Notebook: a minibinder for a bacterial cyclic nucleotide-binding protein

Target, cyclic nucleotide-binding protein: MSRSRIAGLQRTPMFGAVSDQTLEFLLDRVDRREVKAGDYFFREGETGNSAYLLESGEASVLKDWCGQVHRLRGLSTGDCFGEVALLDLGKRSASIRADVDSDAIEIRAKDLHALVKRDPEQFALIYMNLGRELSRRLREADERLFRAHFEDHASLDGYAFEASKL
Starting binder, the first reference: GKKMTKEELRELIKELLERLEAAENEEEFEKVKRDALKDTYKKEGGNPEVMIYLYIIVYLYKFLGDKEIVLKIFDIFLENQ

The two are predicted to dock like this:
Amino acid sequence: MSRSRIAGLQRTPMFGAVSDQTLEFLLDRVDRREVKAGDYFFREGETGNSAYLLESGEASVLKDWCGQVHRLRGLSTGDCFGEVALLDLGKRSASIRADVDSDAIEIRAKDLHALVKRDPEQFALIYMNLGRELSRRLREADERLFRAHFEDHASLDGYAFEASKL
Amino acid sequence: GKKMTKEELRELIKELLERLEAAENEEEFEKVKRDALKDTYKKEGGNPEVMIYLYIIVYLYKFLGDKEIVLKIFDIFLENQ
Repeated sequence: MSRSRIAGLQRTPMFGAVSDQTLEFLLDRVDRREVKAGDYFFREGETGNSAYLLESGEASVLKDWCGQVHRLRGLSTGDCFGEVALLDLGKRSASIRADVDSDAIEIRAKDLHALVKRDPEQFALIYMNLGRELSRRLREADERLFRAHFEDHASLDGYAFEASKL
Repeated sequence: GKKMTKEELRELIKELLERLEAAENEEEFEKVKRDALKDTYKKEGGNPEVMIYLYIIVYLYKFLGDKEIVLKIFDIFLENQ
């Protein structure tokens, strides 16, 4: 069970090259989150300090603009979401809704902080992996939207916005 | 925009860490952070990779409290790019 799960996690962007020992430590600390179809992992505007790794099911990234809800993208098994909260970058900038009954691992910032004393290199590797993935997503987004967010020092949670045409 | 070289990025990060280390309180720390983000945004035209790395470096320093460790880790990261 845990070895197959560990190998799966190491294939995700956030945990690339993270050691087996580090992932075993984290998996002993994290909680499972179950969300029924139509319910939310979290809503736009909420305070959060967790990322999630979707283990089964499907979810949608939703943004409310002027009273109209836009679907920015879909999430499938193996995708991480909410990871910007691990960077302490403000409130959730989008809602995540389960499209079918879904299960996820919840990884809280405090779970990663437990690595600081244990293995600061692994702690930093995870955050650098996050930075690489966020950079990739922002390069794919409209450059004009990106500039607006950084000029206001706005949250990076919105970095994946397509021009509302998702 | 023209992409920053690895050497330029490393020097930017080193200078940022020196300024963060010199901050005597939370107000000064946040000012250093804001100034670095603002200056880099203007200079780099909002390059998302550079901006995100600045955010990550500030976060790592805040938690680890040691610029030499953060710089060492950043060097390892650059080698694996």
All structures here are modelled, and every statement about binding is a prediction with no measured affinity behind it.

1. The first mutant carries one substitution in the binder's helix 3, glutamate 49 to leucine. The reference has no dependable placement on the target, so no contact can be assigned to Glu49. The mutant is expected to be a weaker binder, and the reference stays. Leu49 has no reliable contacts either. The change trades a negative charge for a greasy side chain, which may not suit this position, but no contact is available to test that idea.

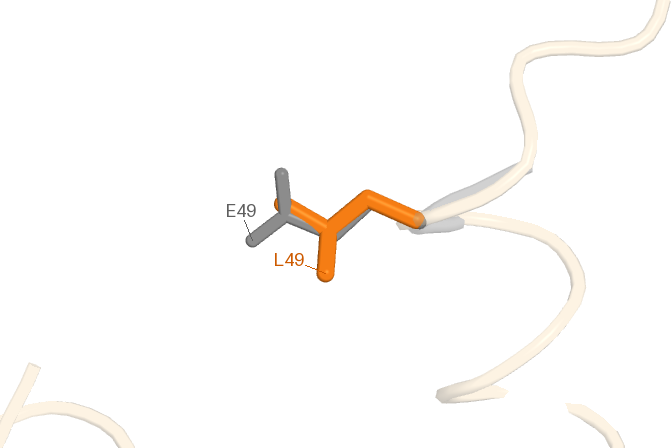
Close-up of glutamate 49 to leucine, with the old side chain in gray and the new one in orange; no target residue, which would be blue, is close enough to be drawn. Here and below, any dashes link polar atoms that lie close in one sampled model; only those that persist from model to model count as bonds in the text.

2. Two substitutions are made together: leucine 64 to phenylalanine in helix 3 and phenylalanine 77 to tryptophan in helix 4. Neither old residue has an assignable contact, because the reference is still not reliably placed. Predicted affinity decreases, and neither change is kept. The mutant also lacks a trustworthy pose. Both new side chains are larger than the old ones, so crowding is a possible cause, but the pair cannot show which substitution matters.

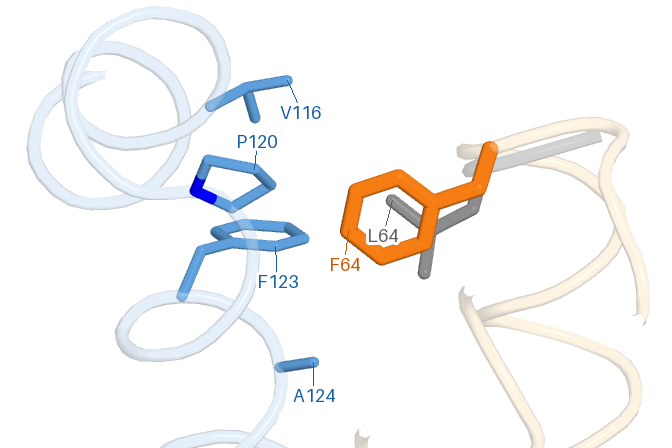
Close-up of leucine 64 to phenylalanine, with the target's Val116, Pro120, Phe123 and Ala124 drawn.

3. This mutant combines glutamate 49 to methionine with tyrosine 59 to phenylalanine, both in helix 3. Contacts for Glu49 and Tyr59 remain unknown in the reference. Predicted affinity is essentially unchanged, and the reference is retained. Met49 and Phe59 cannot be placed with confidence. The second substitution removes only a hydroxyl group and keeps the ring, but an effect from either change could be masked by the other.

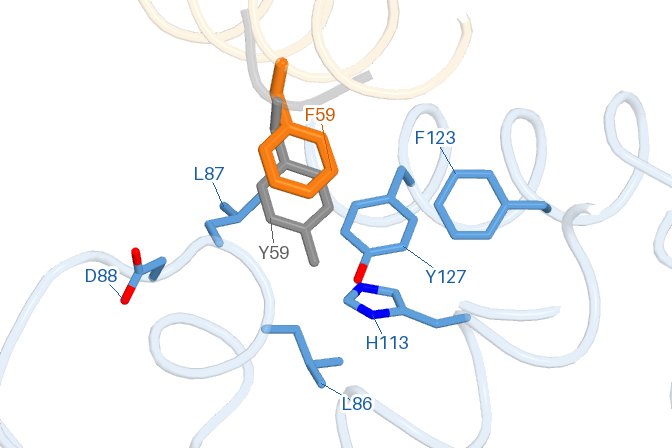
Close-up of tyrosine 59 to phenylalanine, with the target's Leu86, Leu87, Asp88, His113, Phe123 and Tyr127 drawn.

4. Near the end of helix 4, the substitution is glutamate 79 to lysine, a reversal of charge. Glu79 has no assignable contact with the target. The mutant is expected to bind about as well as the reference, which is not replaced. Lys79 has no dependable contact either. If this position lies away from the target, its charge would matter little, though the uncertain pose leaves that open.

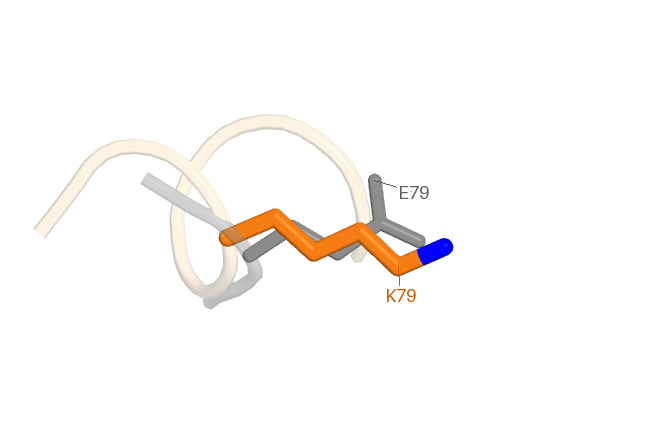
Close-up of glutamate 79 to lysine; no target residue is close enough to be drawn.

5. In helix 3, phenylalanine 63 to isoleucine replaces an aromatic ring with a smaller branched side chain. What Phe63 touches is unknown, since the reference is still not reliably placed. This mutant is expected to be a stronger binder and becomes the new reference. The model now places Ile63 against the target's His113, Val116 and Phe123. A compact nonpolar side chain probably suits this largely nonpolar group, though the old contacts are not available for comparison.

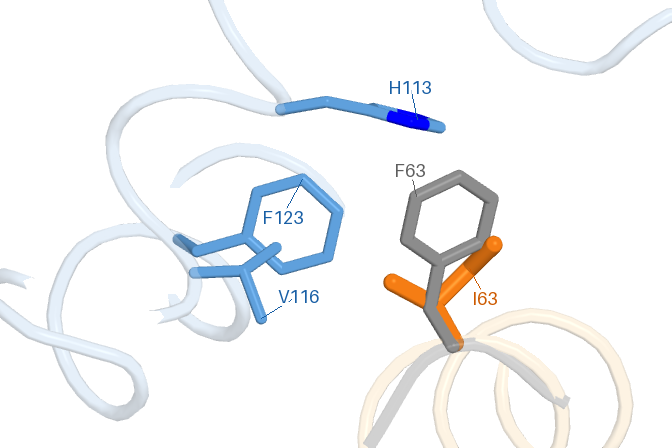
Close-up of phenylalanine 63 to isoleucine, with the target's His113, Val116 and Phe123 drawn.

6. Two substitutions come together: proline 48 to tyrosine in helix 3 and isoleucine 73 to valine in helix 4. In the reference, Pro48 touches the target's Leu138, while Ile73 lies against Glu121 and Ala124. Predicted affinity increases, and both changes are carried forward. Tyr48 keeps the contact with Leu138; Val73 keeps both of its contacts and adds Leu125. The larger Tyr48 and the slimmer Val73 may each help, but the pair does not separate their effects.

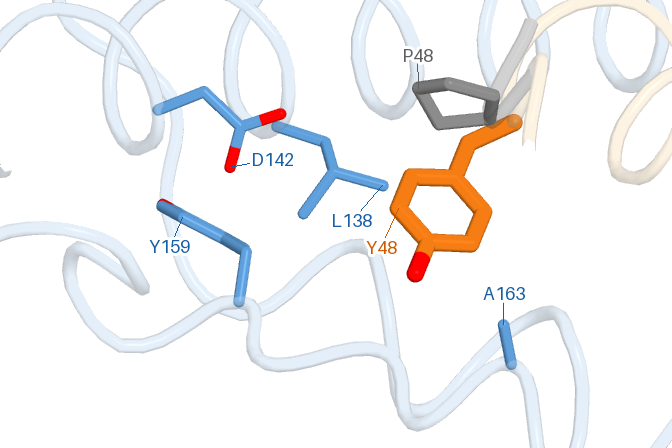
Close-up of proline 48 to tyrosine, with the target's Leu138, Asp142, Tyr159 and Ala163 drawn.

7. Leucine 64 to phenylalanine is now made alone. In the reference, Leu64 nestles against the target's Val116, Pro120 and Phe123. The mutant is expected to be a far weaker binder, so Leu64 stays. No dependable pose remains, and contacts for Phe64 cannot be assigned. Both residues are nonpolar, so the likelier problem is the size of the aromatic ring.

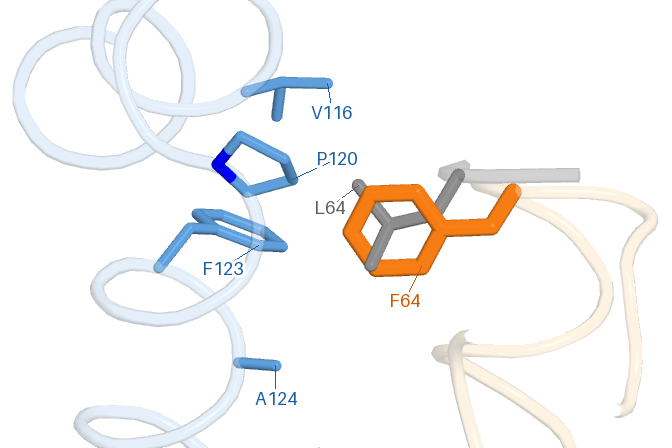
Close-up of leucine 64 to phenylalanine, with the target's Val116, Pro120, Phe123 and Ala124 drawn.

8. This mutant pairs tyrosine 59 to glutamine in helix 3 with isoleucine 69 to phenylalanine in helix 4. Tyr59 hydrogen-bonds to the target's His113 and rests on Tyr127; Ile69 touches Pro120. Predicted affinity decreases, and the reference is kept. Gln59 holds on to Tyr127 but loses the bond to His113, while Phe69 keeps Pro120 and gains Glu121. Elsewhere, Tyr55 gains a hydrogen bond to the backbone of Asp88, Leu64 loses Pro120, and Lys72 loses its contact and salt bridge with Glu121. The lost polar and charged interactions may outweigh the gains, but neither substitution can be blamed alone.

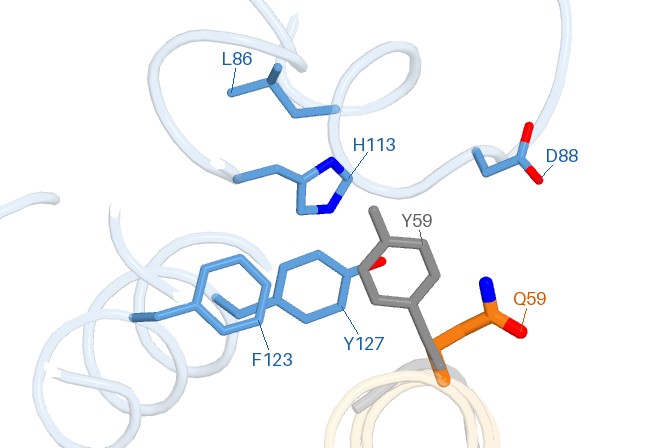
Close-up of tyrosine 59 to glutamine, with the target's Leu86, Asp88, His113, Phe123 and Tyr127 drawn.

9. In helix 4, the substitution is phenylalanine 77 to methionine. Phe77 sits against the target's Met128 and Arg132. The mutant is expected to be a weaker binder and is not adopted. Met77 still touches both residues, and its backbone now hydrogen-bonds to Arg132. The contact list therefore does not explain the decline; losing the aromatic ring beside Met128 and Arg132 is one possible reason.

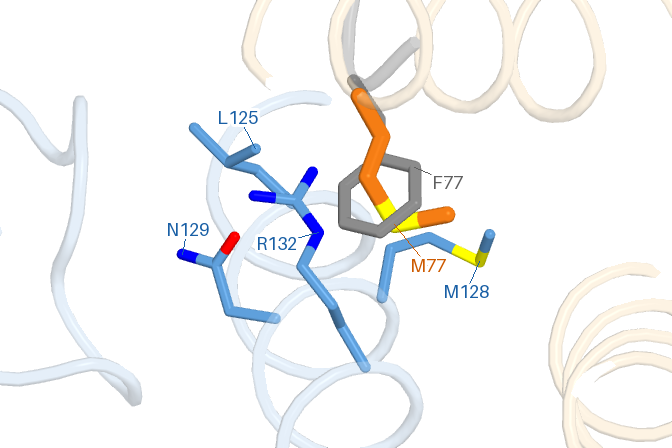
Close-up of phenylalanine 77 to methionine, with the target's Leu125, Met128, Asn129 and Arg132 drawn.

10. Valine 58 to alanine trims a side chain in helix 3. Val58 makes no lasting contact with the target. Predicted affinity increases, and Ala58 enters the reference. Ala58 makes no lasting contact either, so the interface offers no explanation. The smaller side chain might ease packing within the binder itself, but that remains a guess.

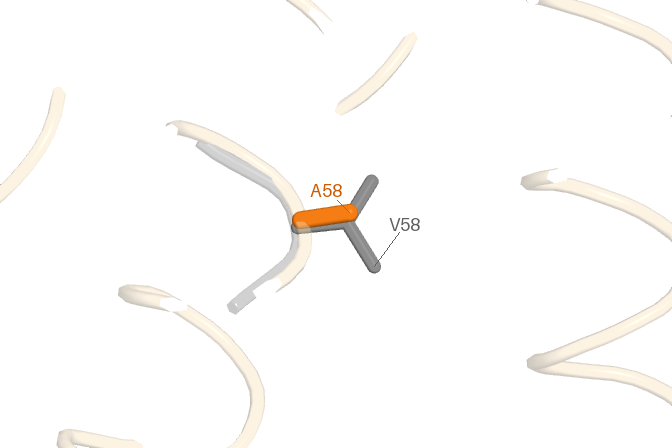
Close-up of valine 58 to alanine; no target residue is close enough to be drawn.

11. Two leucines in helix 3 change together: leucine 60 to methionine and leucine 64 to tyrosine. Leu60 touches the target's Phe123, Ala124, Tyr127 and Met128, and Leu64 touches Val116, Pro120 and Phe123. Predicted affinity decreases sharply, and both leucines are retained. The mutant has no reliable pose, so the new contacts are unknown. Tyr64 brings both bulk and a polar hydroxyl to a nonpolar site, a plausible difficulty, but Met60 may contribute as well.

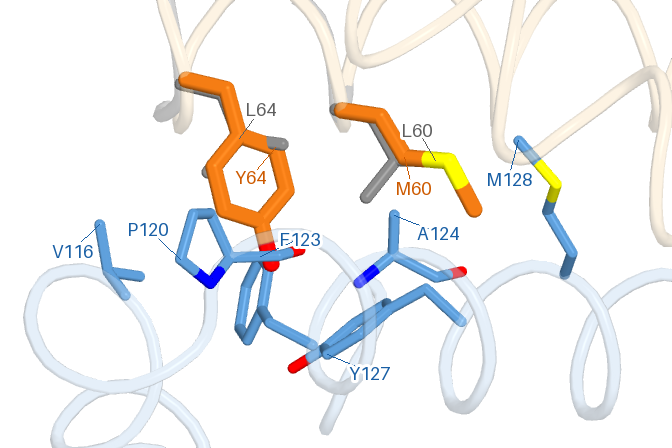
Close-up of leucine 64 to tyrosine and leucine 60 to methionine, with the target's Val116, Pro120, Phe123, Ala124, Tyr127 and Met128 drawn.

12. Position 73 in helix 4 is revisited with valine 73 to threonine. Val73 touches the target's Glu121, Ala124, Leu125 and Met128. The mutant is expected to be a stronger binder and replaces the reference. Thr73 keeps Ala124, Leu125 and Met128 but gives up Glu121. Threonine is close to valine in size, which probably lets it keep most of the contacts; why it should do better is not clear from them.

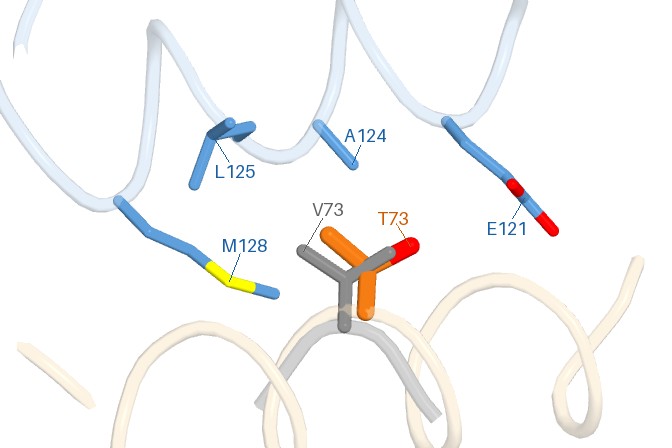
Close-up of valine 73 to threonine, with the target's Glu121, Ala124, Leu125 and Met128 drawn.

13. Leucine 64 to phenylalanine is tried again, now beside Ala58 and Thr73. Leu64 again touches the target's Val116, Pro120 and Phe123. Predicted affinity falls by a large margin, and leucine remains. Phe64 keeps all three contacts this time. Elsewhere, Tyr53 gains Met128, but Ile69 loses Pro120 and Glu121, and Thr73 loses Leu125. The bulkier ring may be accommodated only at the expense of neighboring contacts.

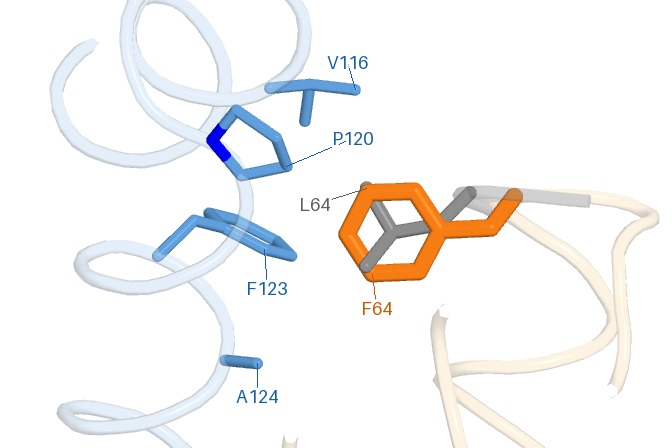
Close-up of leucine 64 to phenylalanine, with the target's Val116, Pro120, Phe123 and Ala124 drawn.

14. The next substitution is threonine 73 to leucine. Thr73 touches the target's Ala124, Leu125 and Met128. The mutant is expected to be a much weaker binder, and Thr73 is kept. Leu73 retains Ala124 and gains Glu121, but loses Leu125 and Met128. In addition, Leu60 loses Tyr127, and Leu64 loses Pro120 and Phe123. Leucine's longer side chain probably fits poorly here and disturbs its neighbors.

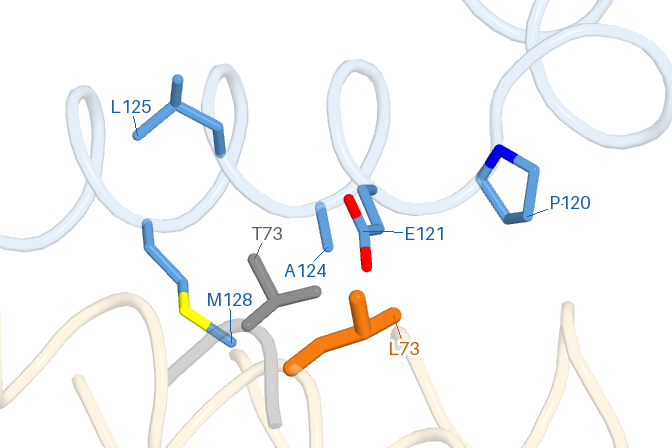
Close-up of threonine 73 to leucine, with the target's Pro120, Glu121, Ala124, Leu125 and Met128 drawn.

15. In helix 3, methionine 51 to lysine exchanges a nonpolar side chain for a charged one. Met51 makes only marginal contact with the target's Leu166. Predicted affinity holds steady, and Met51 stays in the reference. Lys51 touches Leu166 more firmly, and its side chain hydrogen-bonds to that residue's backbone. The added bond brings no predicted gain, perhaps because it replaces bonds the lysine could make with water.

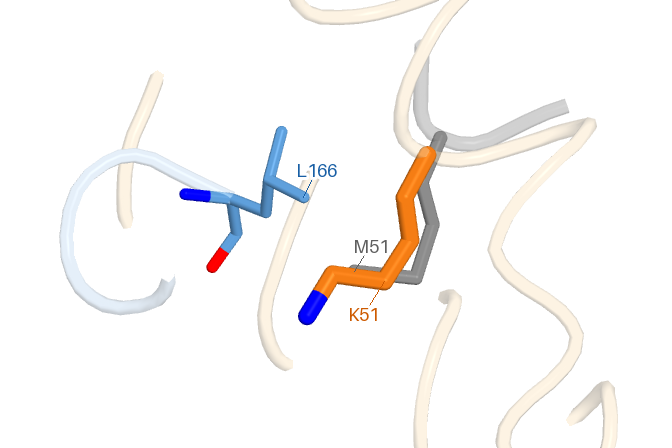
Close-up of methionine 51 to lysine, with the target's Leu166 drawn.

The best design overall is the mutant from paragraph 12, carrying Tyr48, Ala58, Ile63 and Thr73. It is expected to be a far stronger binder than the starting design, and its modelled interface is confident.

Final binder: GKKMTKEELRELIKELLERLEAAENEEEFEKVKRDALKDTYKKEGGNYEVMIYLYIIAYLYKILGDKEIVLKTFDIFLENQ

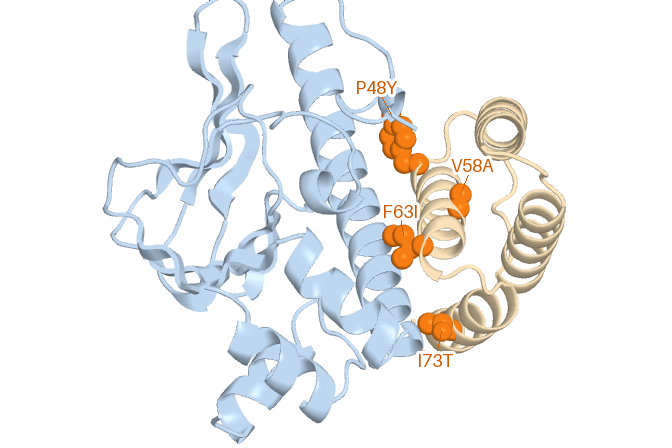
The whole final complex, with the target in pale blue, the binder in pale orange, and the side chains that differ from the start as orange spheres.

The predictions favor a binder that covers the target's helical surface with nonpolar side chains of the right size from helices 3 and 4. Leu60, Ile63 and Leu64 form the center, meeting Val116, Phe123 and their neighbors. Position 64 wants leucine: phenylalanine alone does much worse in two backgrounds, and tyrosine fails alongside a change at 60. Position 73 favors a short, branched side chain, with threonine ahead of valine and leucine much worse. Phenylalanine is preferred to methionine at 77, against Met128 and Arg132.

Around this center, polar groups have their places. Tyr59 can bond to His113, and Lys72 can pair with Glu121; both interactions vanish in a weaker double mutant, so their separate worth is unproven. Tyr48, near Leu138 and Ala163, arrives in a favorable pair and is likewise unproven alone. Glu49 is better not made leucine, while positions 51 and 79 tolerate the changes tried. Alanine at 58 helps without touching the target. Above all, the predictions advise against added bulk at 64 and 73, and against counting contacts as proof of stronger binding.